The starting design is a 67-residue minibinder of three helices, which lays its second and third helices against the target, a CBS domain-containing protein. All structures and binding outcomes described here are computed rather than measured.

Target sequence: MSHREFGDQRIIRVRDVMMDAYAMVEGVMTVADAIVIAKQRQVKALIVNKRNADDEYGIVLMNDIAKQVLAQDRSPKRTNIYEIMTKPALSVNASMDVRYCARLFERFGISRAPVIEDGKVLGMVSYNNIVLNGMLHD

Starting design: PKALEQLADPNYDKEEVGKAIIRQLNMLMAEIKDLPGGKEAAPQLNGLKKRLEAAVKKAQAIKAALQ

Here is the predicted structure of the unmutated complex.
Amino acid sequence: MSHREFGDQRIIRVRDVMMDAYAMVEGVMTVADAIVIAKQRQVKALIVNKRNADDEYGIVLMNDIAKQVLAQDRSPKRTNIYEIMTKPALSVNASMDVRYCARLFERFGISRAPVIEDGKVLGMVSYNNIVLNGMLHD
Amino acid sequence: PKALEQLADPNYDKEEVGKAIIRQLNMLMAEIKDLPGGKEAAPQLNGLKKRLEAAVKKAQAIKAALQ
Repeated sequence: MSHREFGDQRIIRVRDVMMDAYAMVEGVMTVADAIVIAKQRQVKALIVNKRNADDEYGIVLMNDIAKQVLAQDRSPKRTNIYEIMTKPALSVNASMDVRYCARLFERFGISRAPVIEDGKVLGMVSYNNIVLNGMLHD
Repeated sequence: PKALEQLADPNYDKEEVGKAIIRQLNMLMAEIKDLPGGKEAAPQLNGLKKRLEAAVKKAQAIKAALQ
């Protein structure tokens, strides 16, 4: 910082604010078993694993479970994750400027996304991560 | 936001929902292209768009093979 003269703007990137921890489930898992994992890992979203190298990751939010299973009187034990997941998951790159990550979130009405690069999940990023880890700098 | 929710719902037409999402990504790319950092971010959004296009096409091919 102190050695810079002009145009010194540091881009805060998704990798600078994201959480490395995430929970992964299989699409054929029941919602009931997935809820156990979500409770144990204390997560608000589950990433759904690819079935093979040419597949895409999916995502299930805790809100989706409430809306699509509980509110619809469906049985968690008789509903599979693939029935309620969003696939492909709307993801962001680790190198993405958080300003534009936030615009993406606002455009699509989401609050969190998997961070995926080169076909691999690196973590999760949320509005909370961006605000708490990315907006105030000394 | 409605299009993304519709993509998760098995009762909606996934192709039309996918197309709507792709349209929104195009609009977002155009919005940011000339903003600070936008030249770098727009290709990343285009990468996401390409993945969505490929995924929709693959899902259509699998469905056709099961008929």

Along helix 2 of the binder, I21, Q24 and L25 gather around target F108, L28 rests on target R103 and L104, and Q24 and E31 make polar contacts with target R107. Where the binder turns into helix 3, I32, L35, P36 and A41 meet target Y100. Helix 3 then carries Q44 to target M96, L48 to target L90, and L52 and A55 to target P88, while E40 and R51 form salt bridges with target R13 and E56, respectively.

Each variant is built on and compared with the reference, the best design up to that point. Residues belong to the binder unless marked as the target's.

## K2N

Consider K2N, which is predicted to leave binding much as it is. K2, in helix 1, has no stable contact with the target. The asparagine lies against target F108 and G109 and hydrogen-bonds to the backbone of the latter, while L4 reaches target L90 and F108. These additions bring no evident benefit, and the starting design remains the reference.

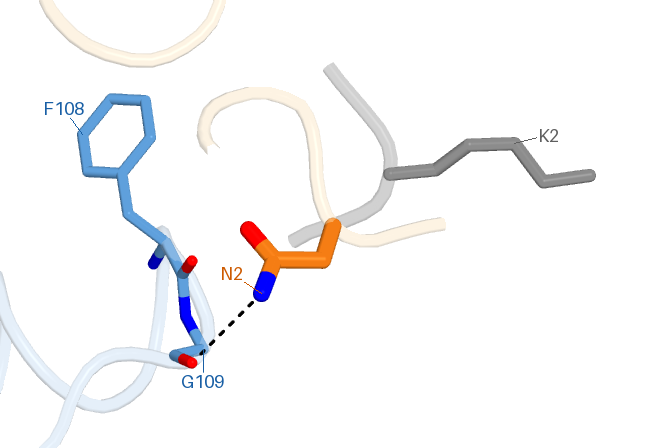
K2N beside target F108 and G109, with the old side chain in gray, the new one in orange and target residues in blue. Throughout, dashed lines are the polar contacts of just the one model drawn; the description keeps to bonds found in a majority of the models.

## P1S+I32W+L45K

Under P1S+I32W+L45K, the modelled interface becomes far weaker. The binder adopts a different pose, in which W32 lies on target N93, S95 and M96, whereas I32 met target Y100. K45 replaces light contact with target M96 and L104 by a positive charge near target R13, and position 1 stays unengaged. Excess bulk and charge repulsion are both plausible causes, but they cannot be separated here.

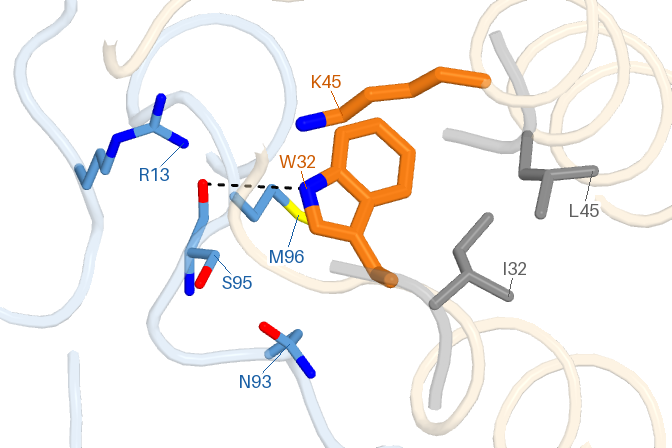
I32W and L45K with target R13, N93, S95 and M96, the old binder superimposed on the new pose.

## E31K

The E31K substitution sharply reduces predicted affinity for the target. E31 forms a salt bridge with target R107, and with lysine in its place the binder can no longer be positioned reliably. The likely explanation is that reversing the charge turns attraction into repulsion at an arginine-rich surface.

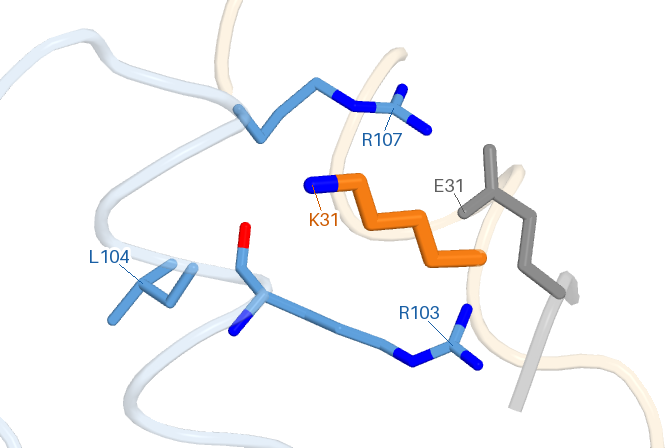
E31K superimposed on the reference pose, with target R103, L104 and R107.

## Q44R

Consider Q44R, which is expected to worsen binding greatly. Q44 fits against target N93 and M96 and hydrogen-bonds to target S95, whereas the arginine variant yields no dependable pose. Arginine may be too long for this site, or its charge may be poorly accommodated.

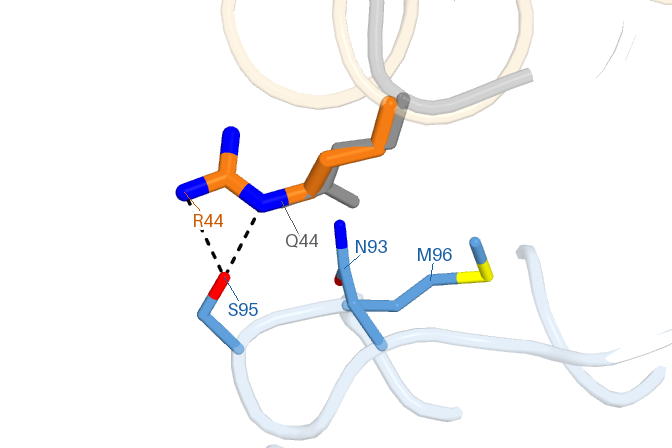
Q44R with target N93, S95 and M96.

## N11K

Under N11K, the computed interface is neither stronger nor weaker. Neither side chain at this loop position holds a contact with the target. Elsewhere, L4 settles on target L90 and L45 on target M96 and L104, while Q24 loses its hydrogen bond to target R107. The reference is unchanged.

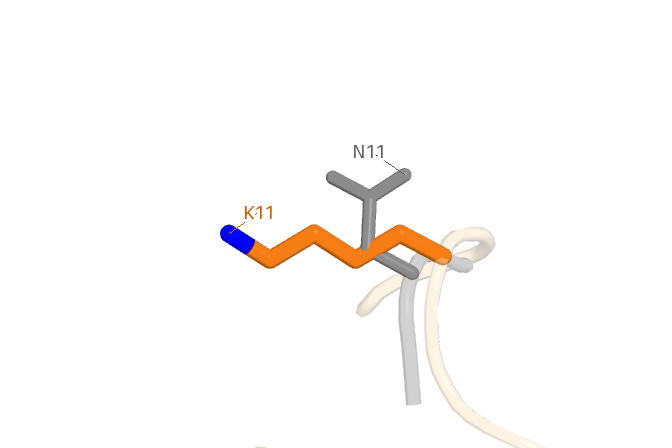
N11K, with no target residue near enough to be shown.

## L4Q

The L4Q substitution is neutral with respect to predicted affinity. L4 has no persistent target contact in the reference, and glutamine makes none either, which suggests that the interface at this stage does not depend on a hydrophobic residue here.

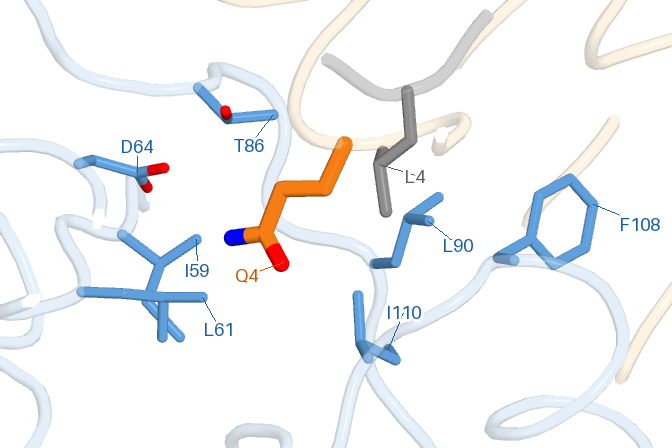
L4Q with target I59, L61, D64, T86, L90, F108 and I110.

## K58F

Consider K58F, which leaves computed binding about the same. The hydrogen bond from K58 to the backbone of target D54 disappears, and phenylalanine finds no lasting partner. That bond probably contributes little, as is common at the edge of an interface, where water competes for polar groups.

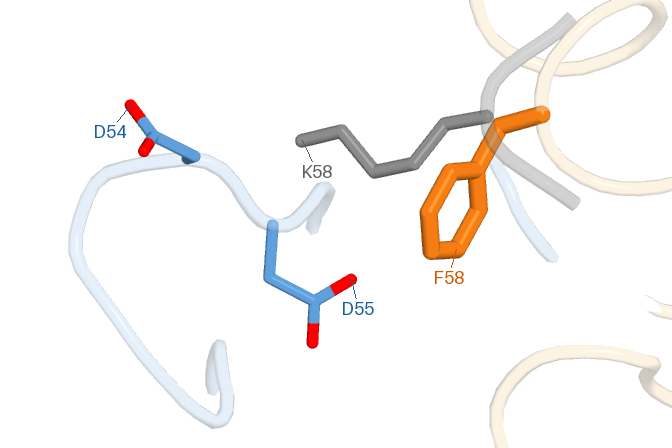
K58F with target D54 and D55.

## L52Y

Under L52Y, the interface is predicted to become far stronger. Leucine offers only nonpolar contact with target P88. Tyrosine keeps that contact and adds hydrogen bonds to the backbone of target P88 and L90. Elsewhere, L4 engages target L90 and F108, and L28 leaves target R103. The gain most plausibly comes from a ring that covers the proline while delivering a hydroxyl to the neighbouring main chain. This variant becomes the reference.

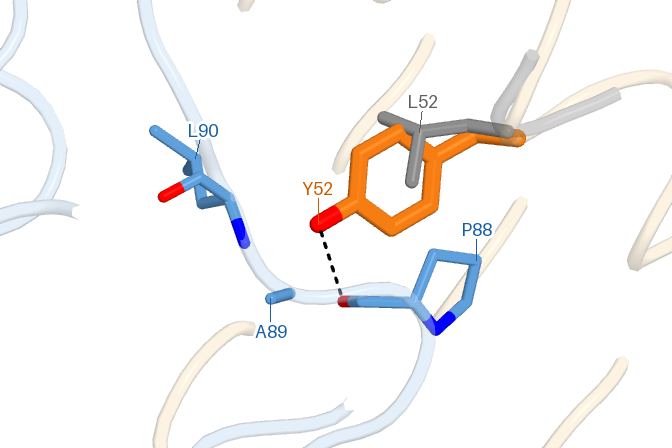
L52Y with target P88, A89 and L90.

## P36I

The P36I substitution greatly reduces modelled affinity. P36, in the loop between helices 2 and 3, hydrogen-bonds through its backbone to target R99 and Y100, and the variant has no trustworthy placement on the target. Since isoleucine also has a backbone carbonyl, the loss may reflect loop geometry, with the proline ring holding that group in position.

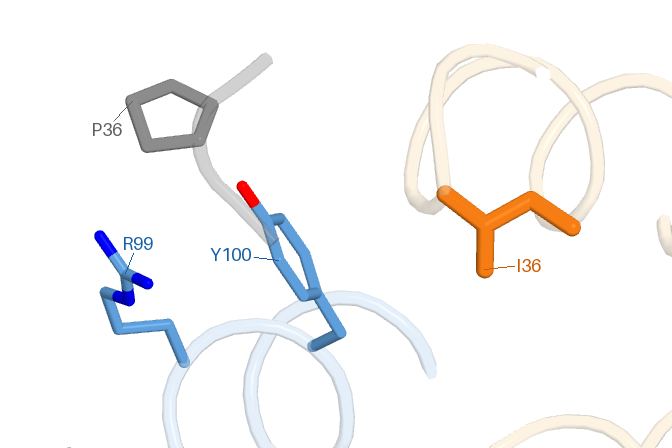
P36I superimposed on the reference pose, with target R99 and Y100.

## E5I

Consider E5I, which is expected to make little difference to binding. It removes a salt bridge to target K67, and helix 1 also loses the contact of A8 with target T86. P1 leaves target F108, while L28 regains target R103. Unlike the charge pair at E31, this one appears dispensable.

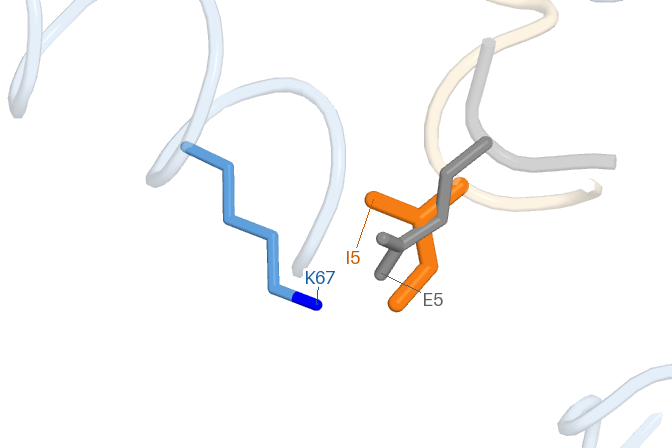
E5I with target K67.

## Q44M

Under Q44M, the modelled interface keeps about the same strength. Methionine gives up the hydrogen bond to target S95 but lies against target N93, S95 and M96. The hydrogen bond therefore seems replaceable, and the earlier result for Q44R is better attributed to the charge or size of arginine.

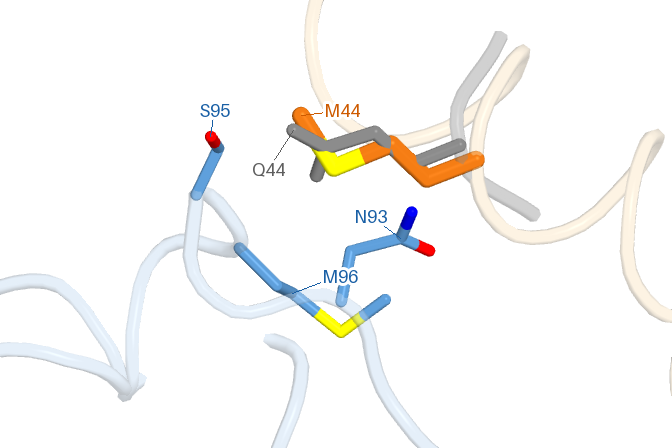
Q44M with target N93, S95 and M96.

## M27Q

The M27Q substitution has no appreciable effect on computed affinity. M27 only grazes target R107, whereas glutamine hydrogen-bonds to it. With Q24 and E31 already directed at this arginine, a further polar partner may have little to add.

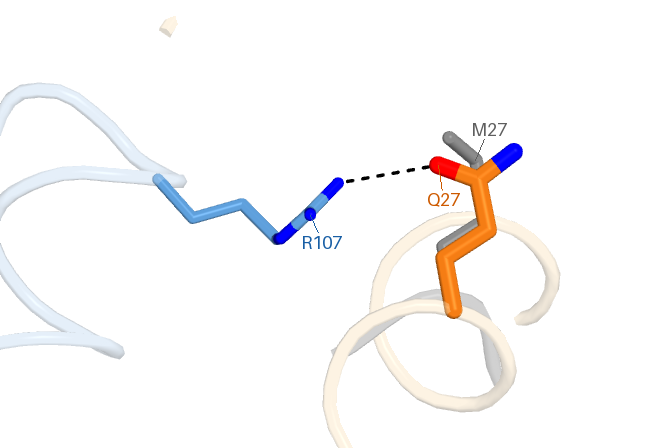
M27Q with target R107.

## A8R

Consider A8R, which is predicted to leave binding largely alone. A8 rests on target T86, while arginine extends to target L61 and D64 and forms a salt bridge with the latter. Other contacts are exchanged, with P10 reaching target Q68 and L4 leaving target L90, for example. Gains and losses may cancel, and the reference still carries L52Y alone.

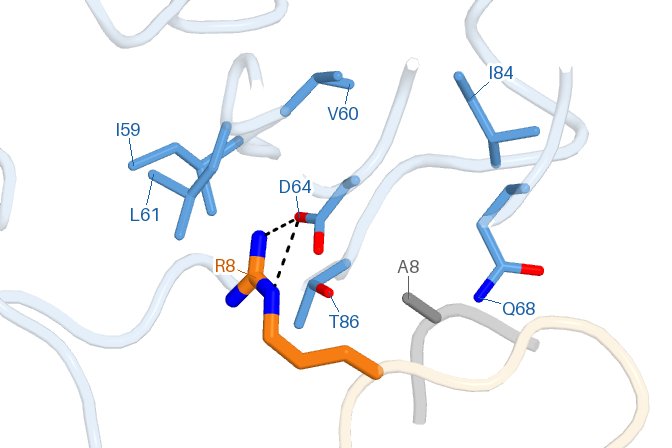
A8R amid target residues including L61, D64, Q68 and T86.

## P43G

Under P43G, the computed interface becomes stronger. Neither residue has a stable target contact. The pose shifts, L28 regains target R103, and P1 and L4 lose contacts, none of which clearly explains the improvement. Position 43 lies in helix 3, so removing proline may relieve a backbone constraint, although glycine is itself a poor helix former. P43G joins L52Y in the reference.

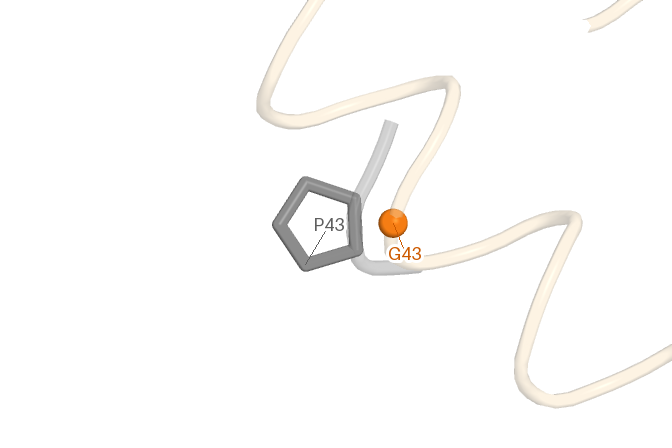
P43G, with no target residue near enough to be shown.

## K2N on the P43G+L52Y background

The K2N substitution is again neutral for predicted affinity. This time neither lysine nor asparagine engages the target. A shift in pose brings L4, L7 and L45 onto target F108, T86 and L104, respectively, without evident advantage, and the mutation is not retained.

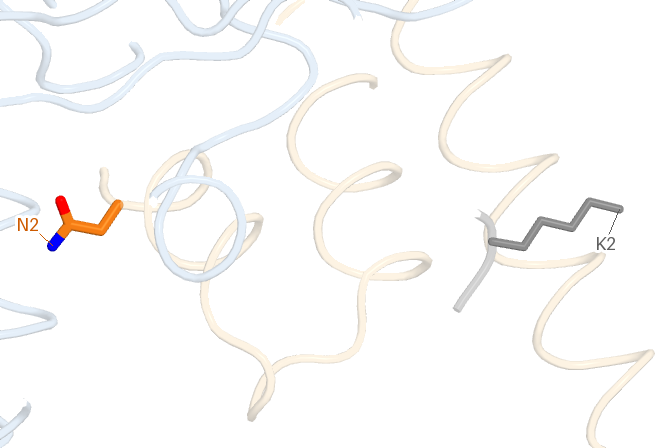
K2N, with the old binder superimposed on the new pose and no target residue near enough to be shown.

## L7D+P36A+L48F

Consider L7D+P36A+L48F, which is predicted to make binding much worse. D7 loses a marginal contact with target Y82, and A36 merely brushes target Y100, without the backbone hydrogen bonds of proline. F48 sits more fully on target A89 and L90 than leucine does, but the pose shifts. Y52 loses its hydrogen bond to target L90, Q24 its bond to target R107, and L45 its contact with target M96. The result agrees with the sensitivity seen in P36I, although crowding by F48 or the charge of D7 could also contribute.

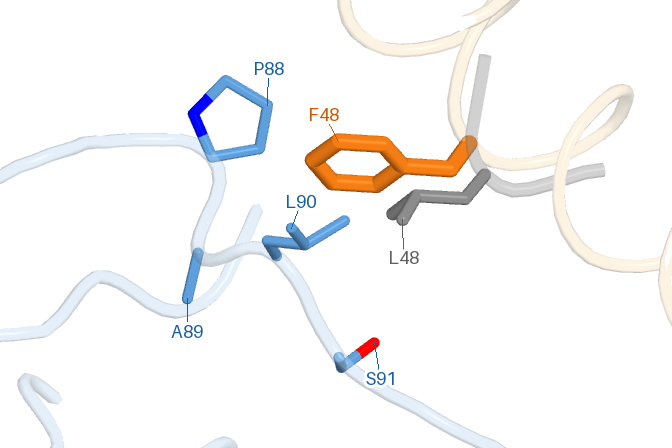
L48F with target P88, A89, L90 and S91.

## Y12R+I21W+G37M

Under Y12R+I21W+G37M, the interface is expected to become weaker. R12 gives up a slight contact with target M85. W21 keeps the contact of isoleucine with target F108 and adds target T86, while M37 reaches target I11, where glycine only skimmed target Y100. The contacts, mostly gains, do not explain the decline. Strain from larger side chains is possible, but no single mutation can be held responsible.

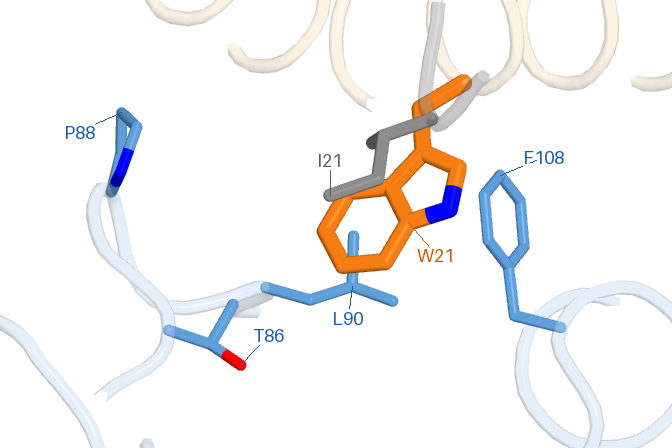
I21W with target T86, P88, L90 and F108.

## A3L+N11K+G38S

The A3L+N11K+G38S combination enhances predicted affinity. In helix 3, S38 rests against target Y100, which glycine scarcely reaches. L3 gains a glancing contact with target F108, and position 11 remains unengaged. The pose also shifts, so that L4 lies on target L90 and F108 and hydrogen-bonds through its backbone to target T86. N11K alone was neutral on the starting design, which points tentatively to the other mutations, but neither is isolated. All three are carried forward.

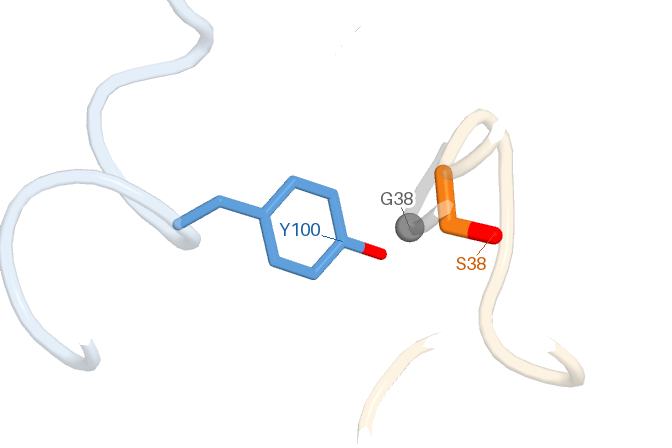
G38S with target Y100.

## The resulting design and the preferences of the target

The best design of the series carries A3L+N11K+G38S+P43G+L52Y. It is predicted to bind far better than the starting design, and its interface is modelled with confidence.

Final design: PKLLEQLADPKYDKEEVGKAIIRQLNMLMAEIKDLPGSKEAAGQLNGLKKRYEAAVKKAQAIKAALQ

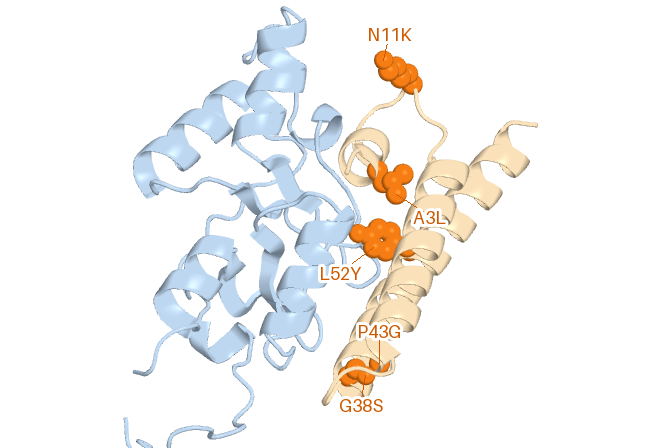
The final complex, with the target in pale blue, the binder in pale orange and side chains that differ from the starting design as orange spheres.

The predictions favor a binder that covers the target's hydrophobic surface with moderately sized aliphatic side chains: I21 and L25 on target F108, L28, L45 and L48 around target L104, and I32 and L35 on target Y100. Within that frame, the clearest preferences are for tyrosine at 52, which both covers target P88 and bonds to the nearby backbone, an acidic residue at 31 facing target R103 and R107, and proline at 36 beside target R99 and Y100. Position 44 accepts an uncharged, flexible side chain such as glutamine or methionine, and glycine is preferred to proline at 43. Serine at 38 and leucine at 3 are supported only as part of a combination.

The predictions disfavor lysine at 31, arginine at 44 and replacement of P36. Large aromatics at 21, 32 and 48 and lysine at 45 also warrant caution, although each appears only alongside other mutations. Adding or removing polar contacts at 2, 5, 8, 27 and 58 changes modelled binding little, so an extra hydrogen bond or salt bridge is not in itself a sign of a better design.